Designing a minibinder for an Apea-like HEPN domain

The target is an Apea-like HEPN domain-containing protein from Pseudomonadota, possibly just one domain of it. Its largely helical site mixes greasy side chains with acidic and basic ones. The chemical problem is to cover the nonpolar surface while leaving the neighbouring charges access to water or a suitable partner.

Target sequence: MVTFSNFRTLDPETADLAHELVENAGRQRSSFMSFISLWMGFNGWMESVTGADHDAAMITAIAENRRATDAYERLMHDDDFQRRVLAFSQLWPVLNVRDVRQKLGRDAFWAQERDELFDRCRREGVKMQPLGWTQGDVPTWPQLLRVIYCVRCNLFHGAKSPQHGRDRDLVRRSDRILRLFIERSGCFEWTD

Starting binder, 64 residues with two helices joined by a loop: MSDKIEINRRFVKSIARNMEEFLEIIDFSDLDEDDKKDILEFLKKIFKRLKKASKKEEKKEEEE

The predicted pose of the binder on its target:
Amino acid sequence: MVTFSNFRTLDPETADLAHELVENAGRQRSSFMSFISLWMGFNGWMESVTGADHDAAMITAIAENRRATDAYERLMHDDDFQRRVLAFSQLWPVLNVRDVRQKLGRDAFWAQERDELFDRCRREGVKMQPLGWTQGDVPTWPQLLRVIYCVRCNLFHGAKSPQHGRDRDLVRRSDRILRLFIERSGCFEWTD
Amino acid sequence: MSDKIEINRRFVKSIARNMEEFLEIIDFSDLDEDDKKDILEFLKKIFKRLKKASKKEEKKEEEE
């Protein structure tokens, strides 16, 4: 059960920390530093409003939440937000790096070209987000949120891999889109 | 009041957990040393604020 008012009951000093984390993200030169700060603020908000025990449960609760979905859909009427989400989706699906390493080995990202790696991942049942993604579809809120979470889980993967530029692009886009969602939806201010 | 204390505790715990995970990831990252230093100094600042928040919650709990 999601209770948005829970976040509004934080002590002033604790609430200030959440807002500072989001504001600090906007001041960072590095997308990694920005996304780390942003994610901590957002994850704290999700923990407060969901009461879930772990990240996956928090993500599911927010992905399935009607108000969060409605806020996303409203933002998708804005041309700039829509363009950013659609451009981000051109990089989908995103492989779960830990699962690639567990199922295909630590050297899998260097062993073959991306298309062949993707085919191996599908055959071996490697986790990826979104599930069943079709290029050209309009991303849904659950798809977007789960991809951003996957990017968070994949953080700090190697600069020397053939996927380095793509991984940096995924972080940069996740950071910008999530920040716009938090700021424009006003989700930290929601009440029940 | 106990619900408010629990909500504050959950938030603080969430930040601490994420920070511990990021510290582990940073050690194995490809970031240059100056960027690692900047991130670590930022996280240290956040940690001090989390400790202050935790002590306030302990005092409120004892008073209740």

All structures and changes in binding here come from computation, and none has been measured. Each round makes swaps in the running best, initially the starting binder. Residues belong to the binder unless marked as the target's.

Round 1. Would I regret ordering Phe11Leu + Ile15Arg? Prediction: probably; binding gets far worse. In the first helix, Phe11 nestles among target Phe7, Leu10, Thr14, Ala18 and Gly44, and Ile15 rests on target Met40. The variant cannot be placed reliably on the target. A smaller side chain may underfill the pocket, and arginine may bury a charge, but either swap could be responsible. Both are dropped.

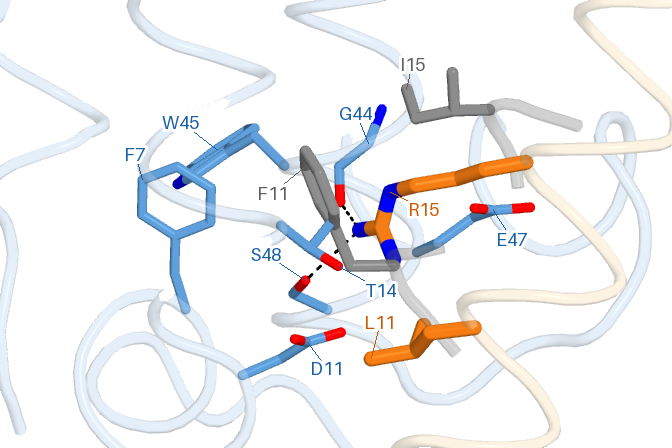
Phe11Leu + Ile15Arg near target Phe7, Thr14, Gly44 and Trp45, with old side chains gray, new ones orange and target residues blue. In every panel, a dashed line is a polar contact in that particular model; the text counts only contacts that most of the models share.

Round 2. Can Ala16Met + Glu21Asp be regarded as beneficial? Prediction: no, the pair is inconsequential. Neither alanine nor methionine at 16 makes lasting contact. Asp21 keeps the salt bridge to target Arg152 and no longer crowds target Asp55, while Asn18 loses its hydrogen bond to target Asn43. The running best stays.

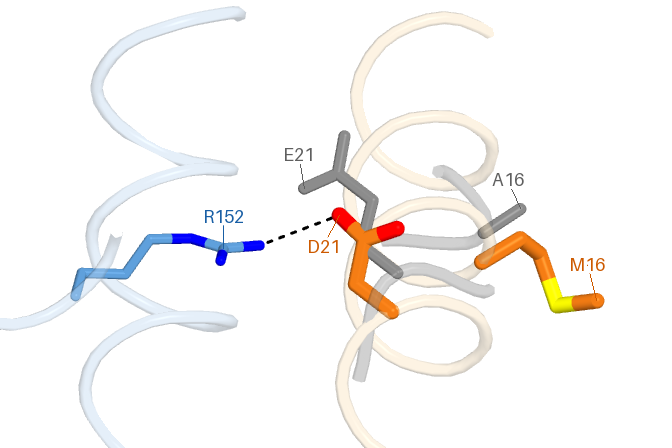
Ala16Met + Glu21Asp, shown with target Arg152.

Round 3. Which binds more strongly, Phe11Tyr + Ile25Leu or the running best? Prediction: neither; they look equivalent. Tyr11 touches the same target residues as phenylalanine, suggesting that the pocket accepts an added hydroxyl on the ring. Leu25, like isoleucine, lies against target Phe156. Neither swap is kept.

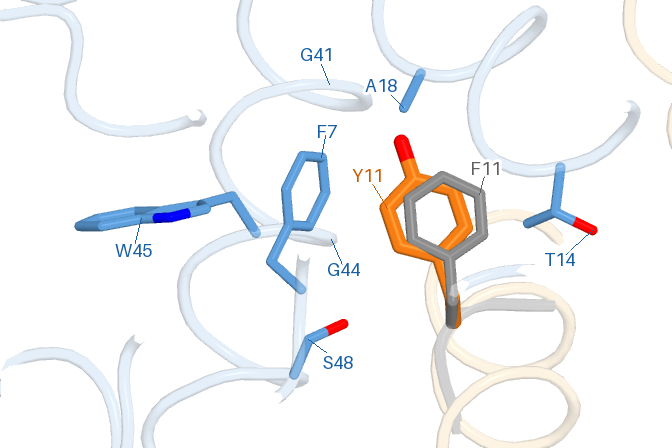
Phe11Tyr among target Phe7, Thr14, Ala18 and Gly44.

Round 4. Would Ala53Glu + Lys56Glu be an order to regret? Prediction: not really; binding is essentially unchanged. Both new acids, on the second helix, sit near target Glu13, and the salt bridge from Lys56 to it disappears. Glu53 does pack against target Thr14. Water may screen the repulsion here. The pair is set aside.

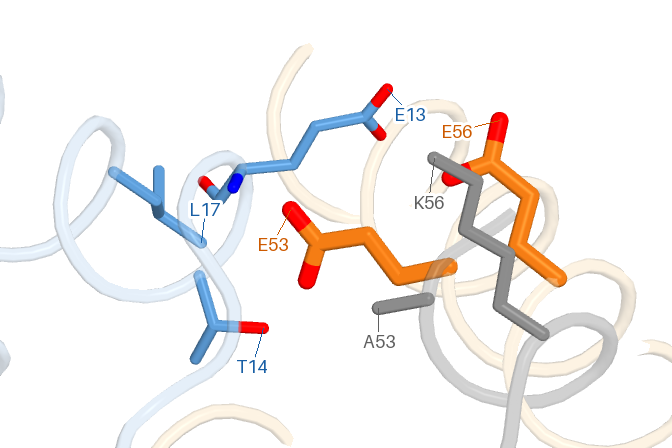
Ala53Glu + Lys56Glu beside target Glu13, Thr14 and Leu17.

Round 5. Does Ile7Leu + Ser14Thr help engage the target? Prediction: yes, it is beneficial. Leu7 keeps contact with target Asn6 and also reaches target Thr9. Thr14 trades serine's hydrogen bond to target Asn43 for packing, and still touches target Glu47. Nearby, Arg10 gains a salt bridge to target Asp53, while Arg17 loses one to target Glu47. A snugger first helix may explain the gain. Both swaps enter the running best.

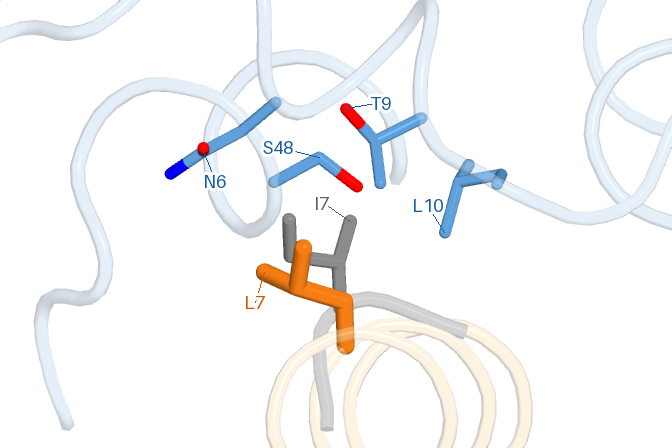
Ile7Leu near target Asn6, Thr9 and Leu10.

Round 6. How does Leu43Met + Ala53Asn rank against the running best? Prediction: the two look equivalent. Leu43 only grazes target Met40, and methionine only grazes target Ile36. Asn53 adds a hydrogen bond to target Thr14, which may do little more than replace a bond to water. Neither is retained.

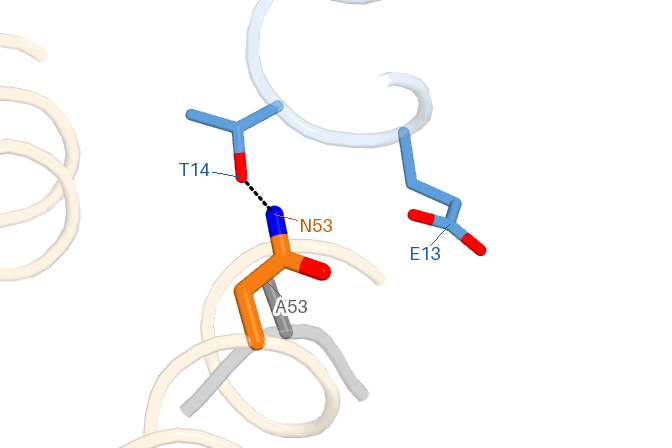
Ala53Asn beside target Glu13 and Thr14.

Round 7. Is Asn8Ser + Ile39Leu something I'd regret ordering? Prediction: not really; binding holds steady. Ser8 preserves the hydrogen bond to the backbone of target Asp11, but gives up asparagine's bond to target Thr14 and its packing on target Leu10 and Asp11. Leu39 touches target Ile36 as well as Met33. The changes may offset each other or simply be minor. The running best stands.

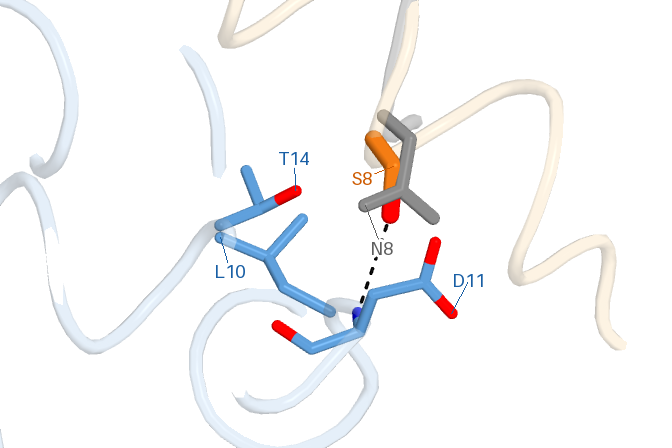
Asn8Ser with target Leu10, Asp11 and Thr14.

Round 8. Can Ile25Glu + Ala53Ile be counted as beneficial? Prediction: yes, binding improves. Glu25 loses isoleucine's contact with target Phe32, but still packs on target Phe156 and forms a salt bridge with target Arg152. Glutamate plausibly suits this spot because its carbon stem can lie on a ring while its tip meets a positive charge. Ile53 brushes target Glu13, Thr14 and Leu17, where alanine grazed only the threonine. Their separate shares are unknown, and both are carried forward.

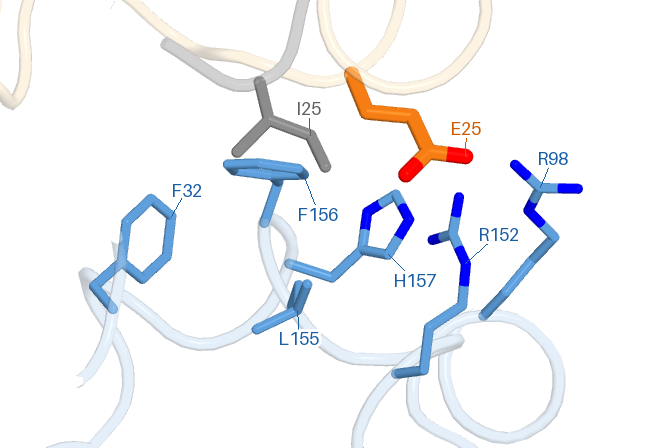
Ile25Glu near target Phe32, Arg152 and Phe156.

Round 9. Which is the stronger binder, Leu7Ile + Lys56Arg or the running best? Prediction: neither has the edge. Restoring Ile7 loses the contact with target Thr9, while Arg56 reproduces lysine's packing and salt bridge with target Glu13. This hints that binder Thr14 mattered more than Leu7 in round 5, though no variant isolates it. Leu7 and Lys56 remain.

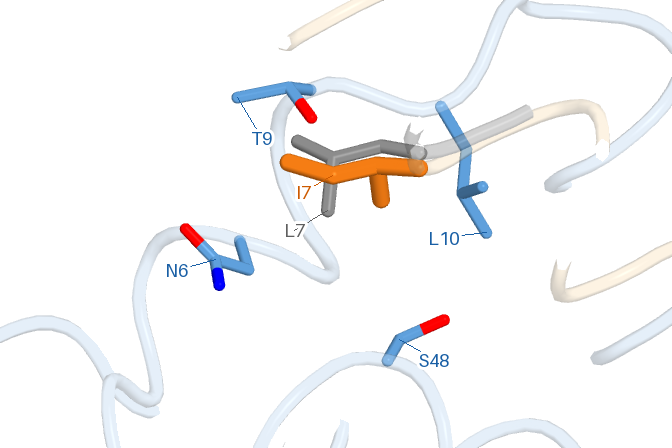
Leu7Ile near target Asn6 and Thr9.

Round 10. Would I be sorry to have ordered Ile15Met + Glu21Gln? Prediction: not really; binding stays level. Met15 keeps a nonpolar contact with target Met40. Gln21 replaces the salt bridge to target Arg152 with a hydrogen bond and removes a negative charge near target Asp55, so weaker attraction may be balanced by less repulsion. Neither swap is adopted.

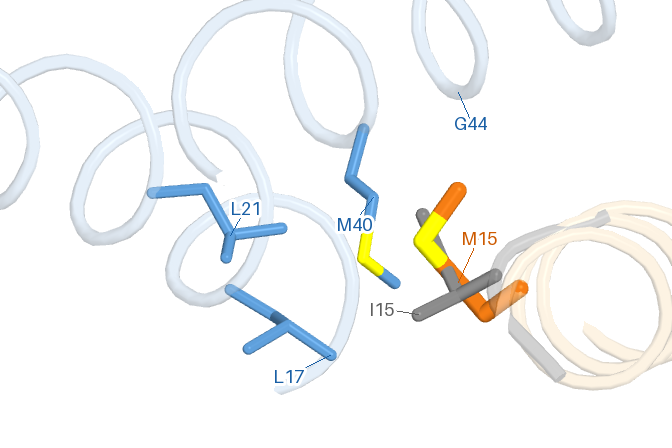
Ile15Met with target Leu17, Leu21 and Met40.

Round 11. Does Lys4Gln + Asn8Ser benefit the interface? Prediction: no, it makes no real difference. Gln4 gives up the salt bridge to target Asp11, but bonds to the backbone of target Thr9 and adds packing on target Leu10. Ser8 again holds the backbone of target Asp11 without a hydrogen bond to target Thr14. This end of the helix seems to accept several polar arrangements. The running best is unchanged.

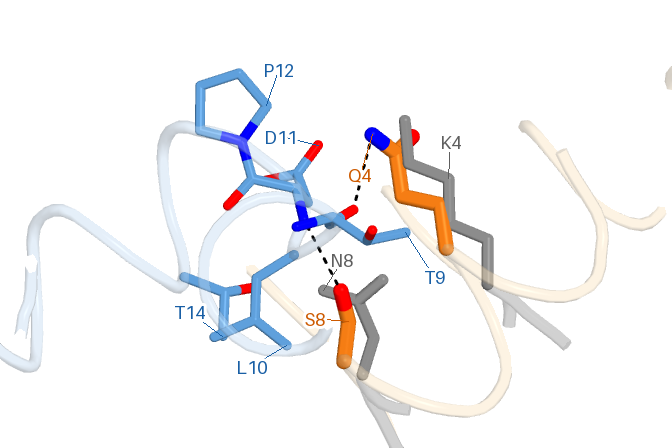
Lys4Gln + Asn8Ser along target Thr9, Leu10, Asp11 and Thr14.

Round 12. Where does Asp30Gln + Asp38Gln rank beside the running best? Prediction: about level with it. In the loop, Gln30 packs against target Lys160 where aspartate made a salt bridge. On the second helix, Gln38 lets go of target Arg29. These ion pairs appear dispensable, perhaps because water competes for them. Both aspartates stay.

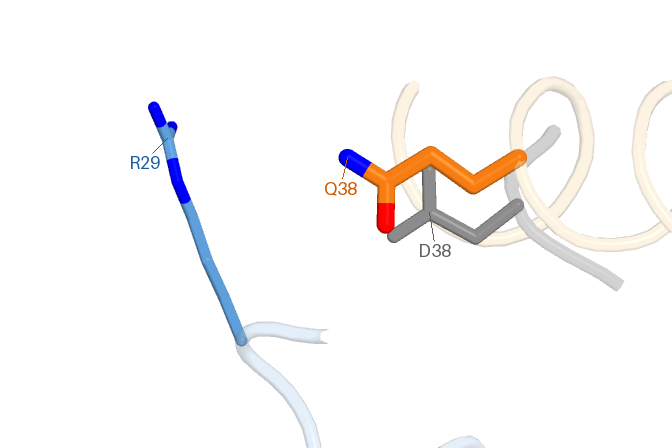
Asp38Gln beside target Arg29.

Round 13. Would I regret choosing Asp38Gly + Lys45Glu? Prediction: not really; binding is about the same. Gly38 loses the bridge to target Arg29 and merely skims target Met33. Glu45 removes lysine's positive charge from near target Arg27 but finds no stable partner. Both positions look peripheral, and the swaps are left behind.

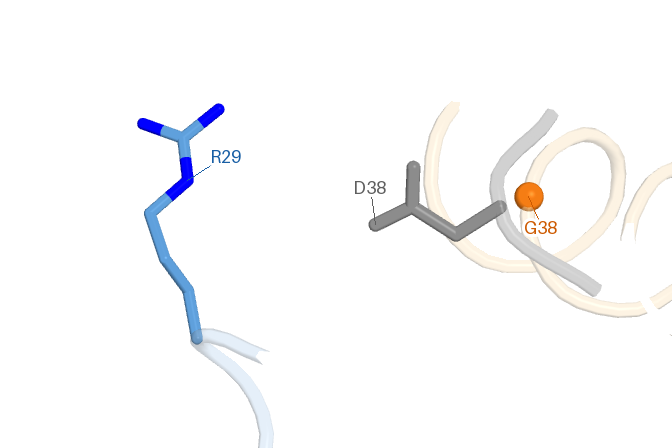
Asp38Gly near target Arg29.

Round 14. Can Asn18Trp + Arg49Pro be regarded as helpful? Prediction: no, it is detrimental. Trp18 keeps asparagine's hydrogen bond to target Asn43 and spreads from target Met40 onto Ile36, Trp39, Arg152, Leu155 and Phe156. Pro49 still touches target Leu17, but loses arginine's salt bridge to target Glu20 and its bond to the backbone of target Glu13. Proline lacks the backbone NH that a helix needs, so it may distort the second helix; the bulky tryptophan could also be at fault. Both are discarded.

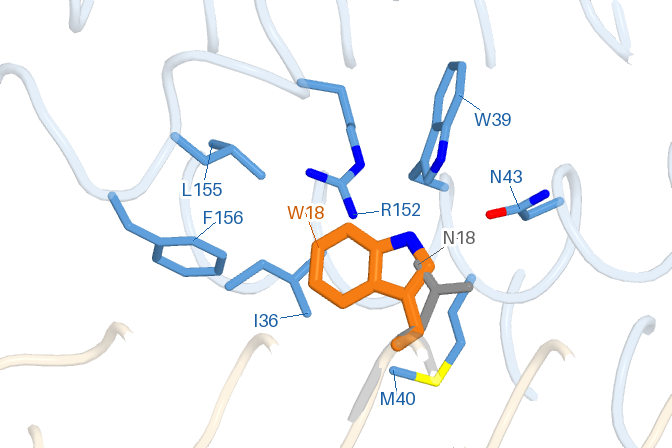
Asn18Trp among target Ile36, Trp39, Met40, Asn43, Arg152 and Phe156.

Round 15. Which binds more strongly, Asn8Trp + Ile53Phe or the running best? Prediction: the running best does. Trp8 keeps its hold on target Thr14 but loses target Leu10 and Asp11, including the backbone hydrogen bond. Phe53 packs on the target residues that isoleucine only brushed, yet Lys4 and Lys60 both lose their salt bridges to target Asp11. The large rings may crowd this end of the interface. Neither is kept.

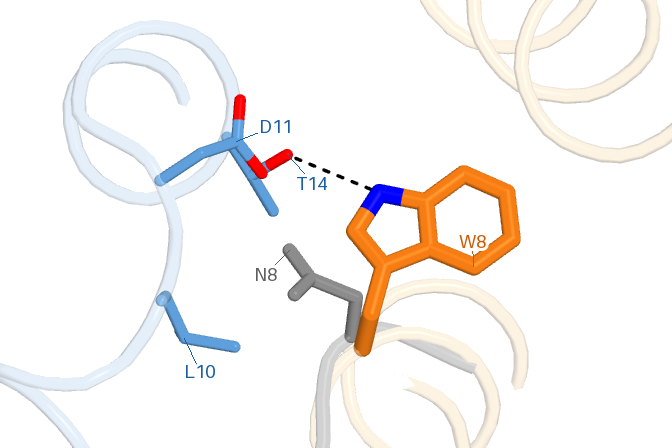
Asn8Trp with target Leu10, Asp11 and Thr14.

Round 16. Is Asn8Ser + Glu57Leu an order I'd regret? Prediction: no, it improves binding. Ser8 keeps the backbone hydrogen bond to target Asp11 and packs on target Thr14, without asparagine's hydrogen bond there. Glu57 held a negative charge near target Asp11, whereas Leu57 packs against it. Since Asn8Ser brought no gain with other partners in rounds 7 and 11, Leu57 is the likelier contributor, though this is an inference. Both join the running best.

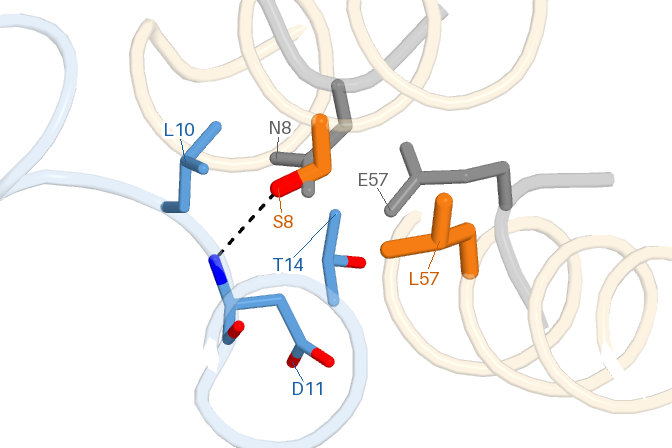
Asn8Ser + Glu57Leu around target Leu10, Asp11 and Thr14.

Round 17. Does Ile26Ser + Lys56Arg favor engagement of the target? Prediction: no, binding weakens. Ile26, late in the first helix, packs on target Phe156, and the small, polar serine loses that contact. Arg56 keeps the bridge to target Glu13 and adds one to target Asp11. As Lys56Arg was tolerated in round 9, uncovering the ring is the more plausible cause. The running best stays.

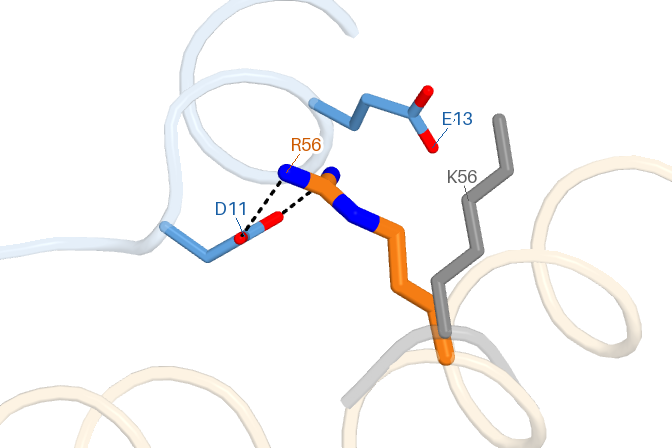
Lys56Arg with target Asp11 and Glu13.

Round 18. How does Asp35Arg + Lys56Arg compare with the running best? Prediction: they look equivalent. Asp35, early in the second helix, has no lasting partner, while arginine there reaches target Phe32. Arg56 pairs with target Glu13 as lysine does. Its harmless showing here strengthens the case against Ser26 in round 17. Neither swap is taken up.

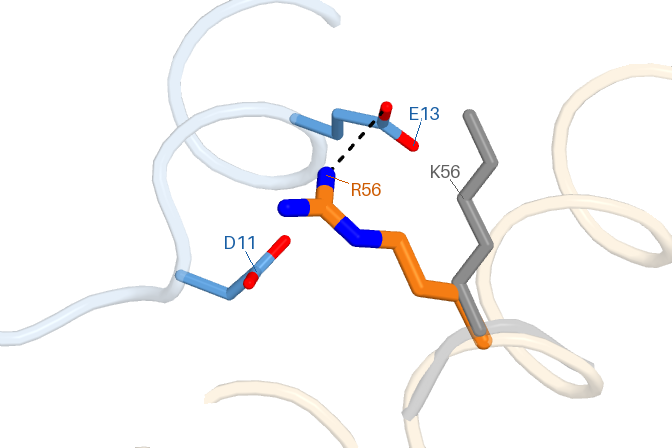
Lys56Arg next to target Asp11 and Glu13.

The overall best is the design from round 16, carrying Ile7Leu + Asn8Ser + Ser14Thr + Ile25Glu + Ala53Ile + Glu57Leu. It is predicted to bind far better than the starting binder, with a confidently modelled interface.

Final sequence: MSDKIELSRRFVKTIARNMEEFLEEIDFSDLDEDDKKDILEFLKKIFKRLKKISKKLEKKEEEE

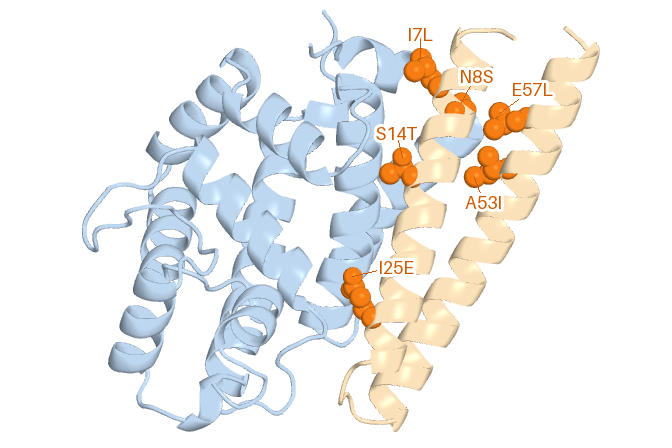
The whole final complex, with the target pale blue, the binder pale orange and side chains that differ from the start as orange spheres.

What does this target want from a binder? The predictions favor a nonpolar core: an aromatic ring at 11 in the pocket by target Phe7 and Ala18, isoleucine or methionine at 15 on target Met40, and a hydrophobic residue at 26 on target Phe156. Phe22, Leu31, Phe42 and Ile46 extend this packing, although they are never varied.

Around that core, the predictions favor threonine at 14 against target Asn43 and Glu47, and glutamate at 25 for target Arg152. They also favor a small polar residue at 8 to bond with the backbone of target Asp11, and aliphatic side chains at 53 and 57, near target Thr14 and Asp11 respectively. Outlying salt bridges from 4, 30, 38 and 56 seem to count for little individually.

The combinations to avoid are those that shrink 11 while charging 15, put large rings at 8 and 53, pair tryptophan at 18 with proline in the second helix, or strip the nonpolar side chain from 26. Because every swap comes with a partner, advice on any single position remains an inference.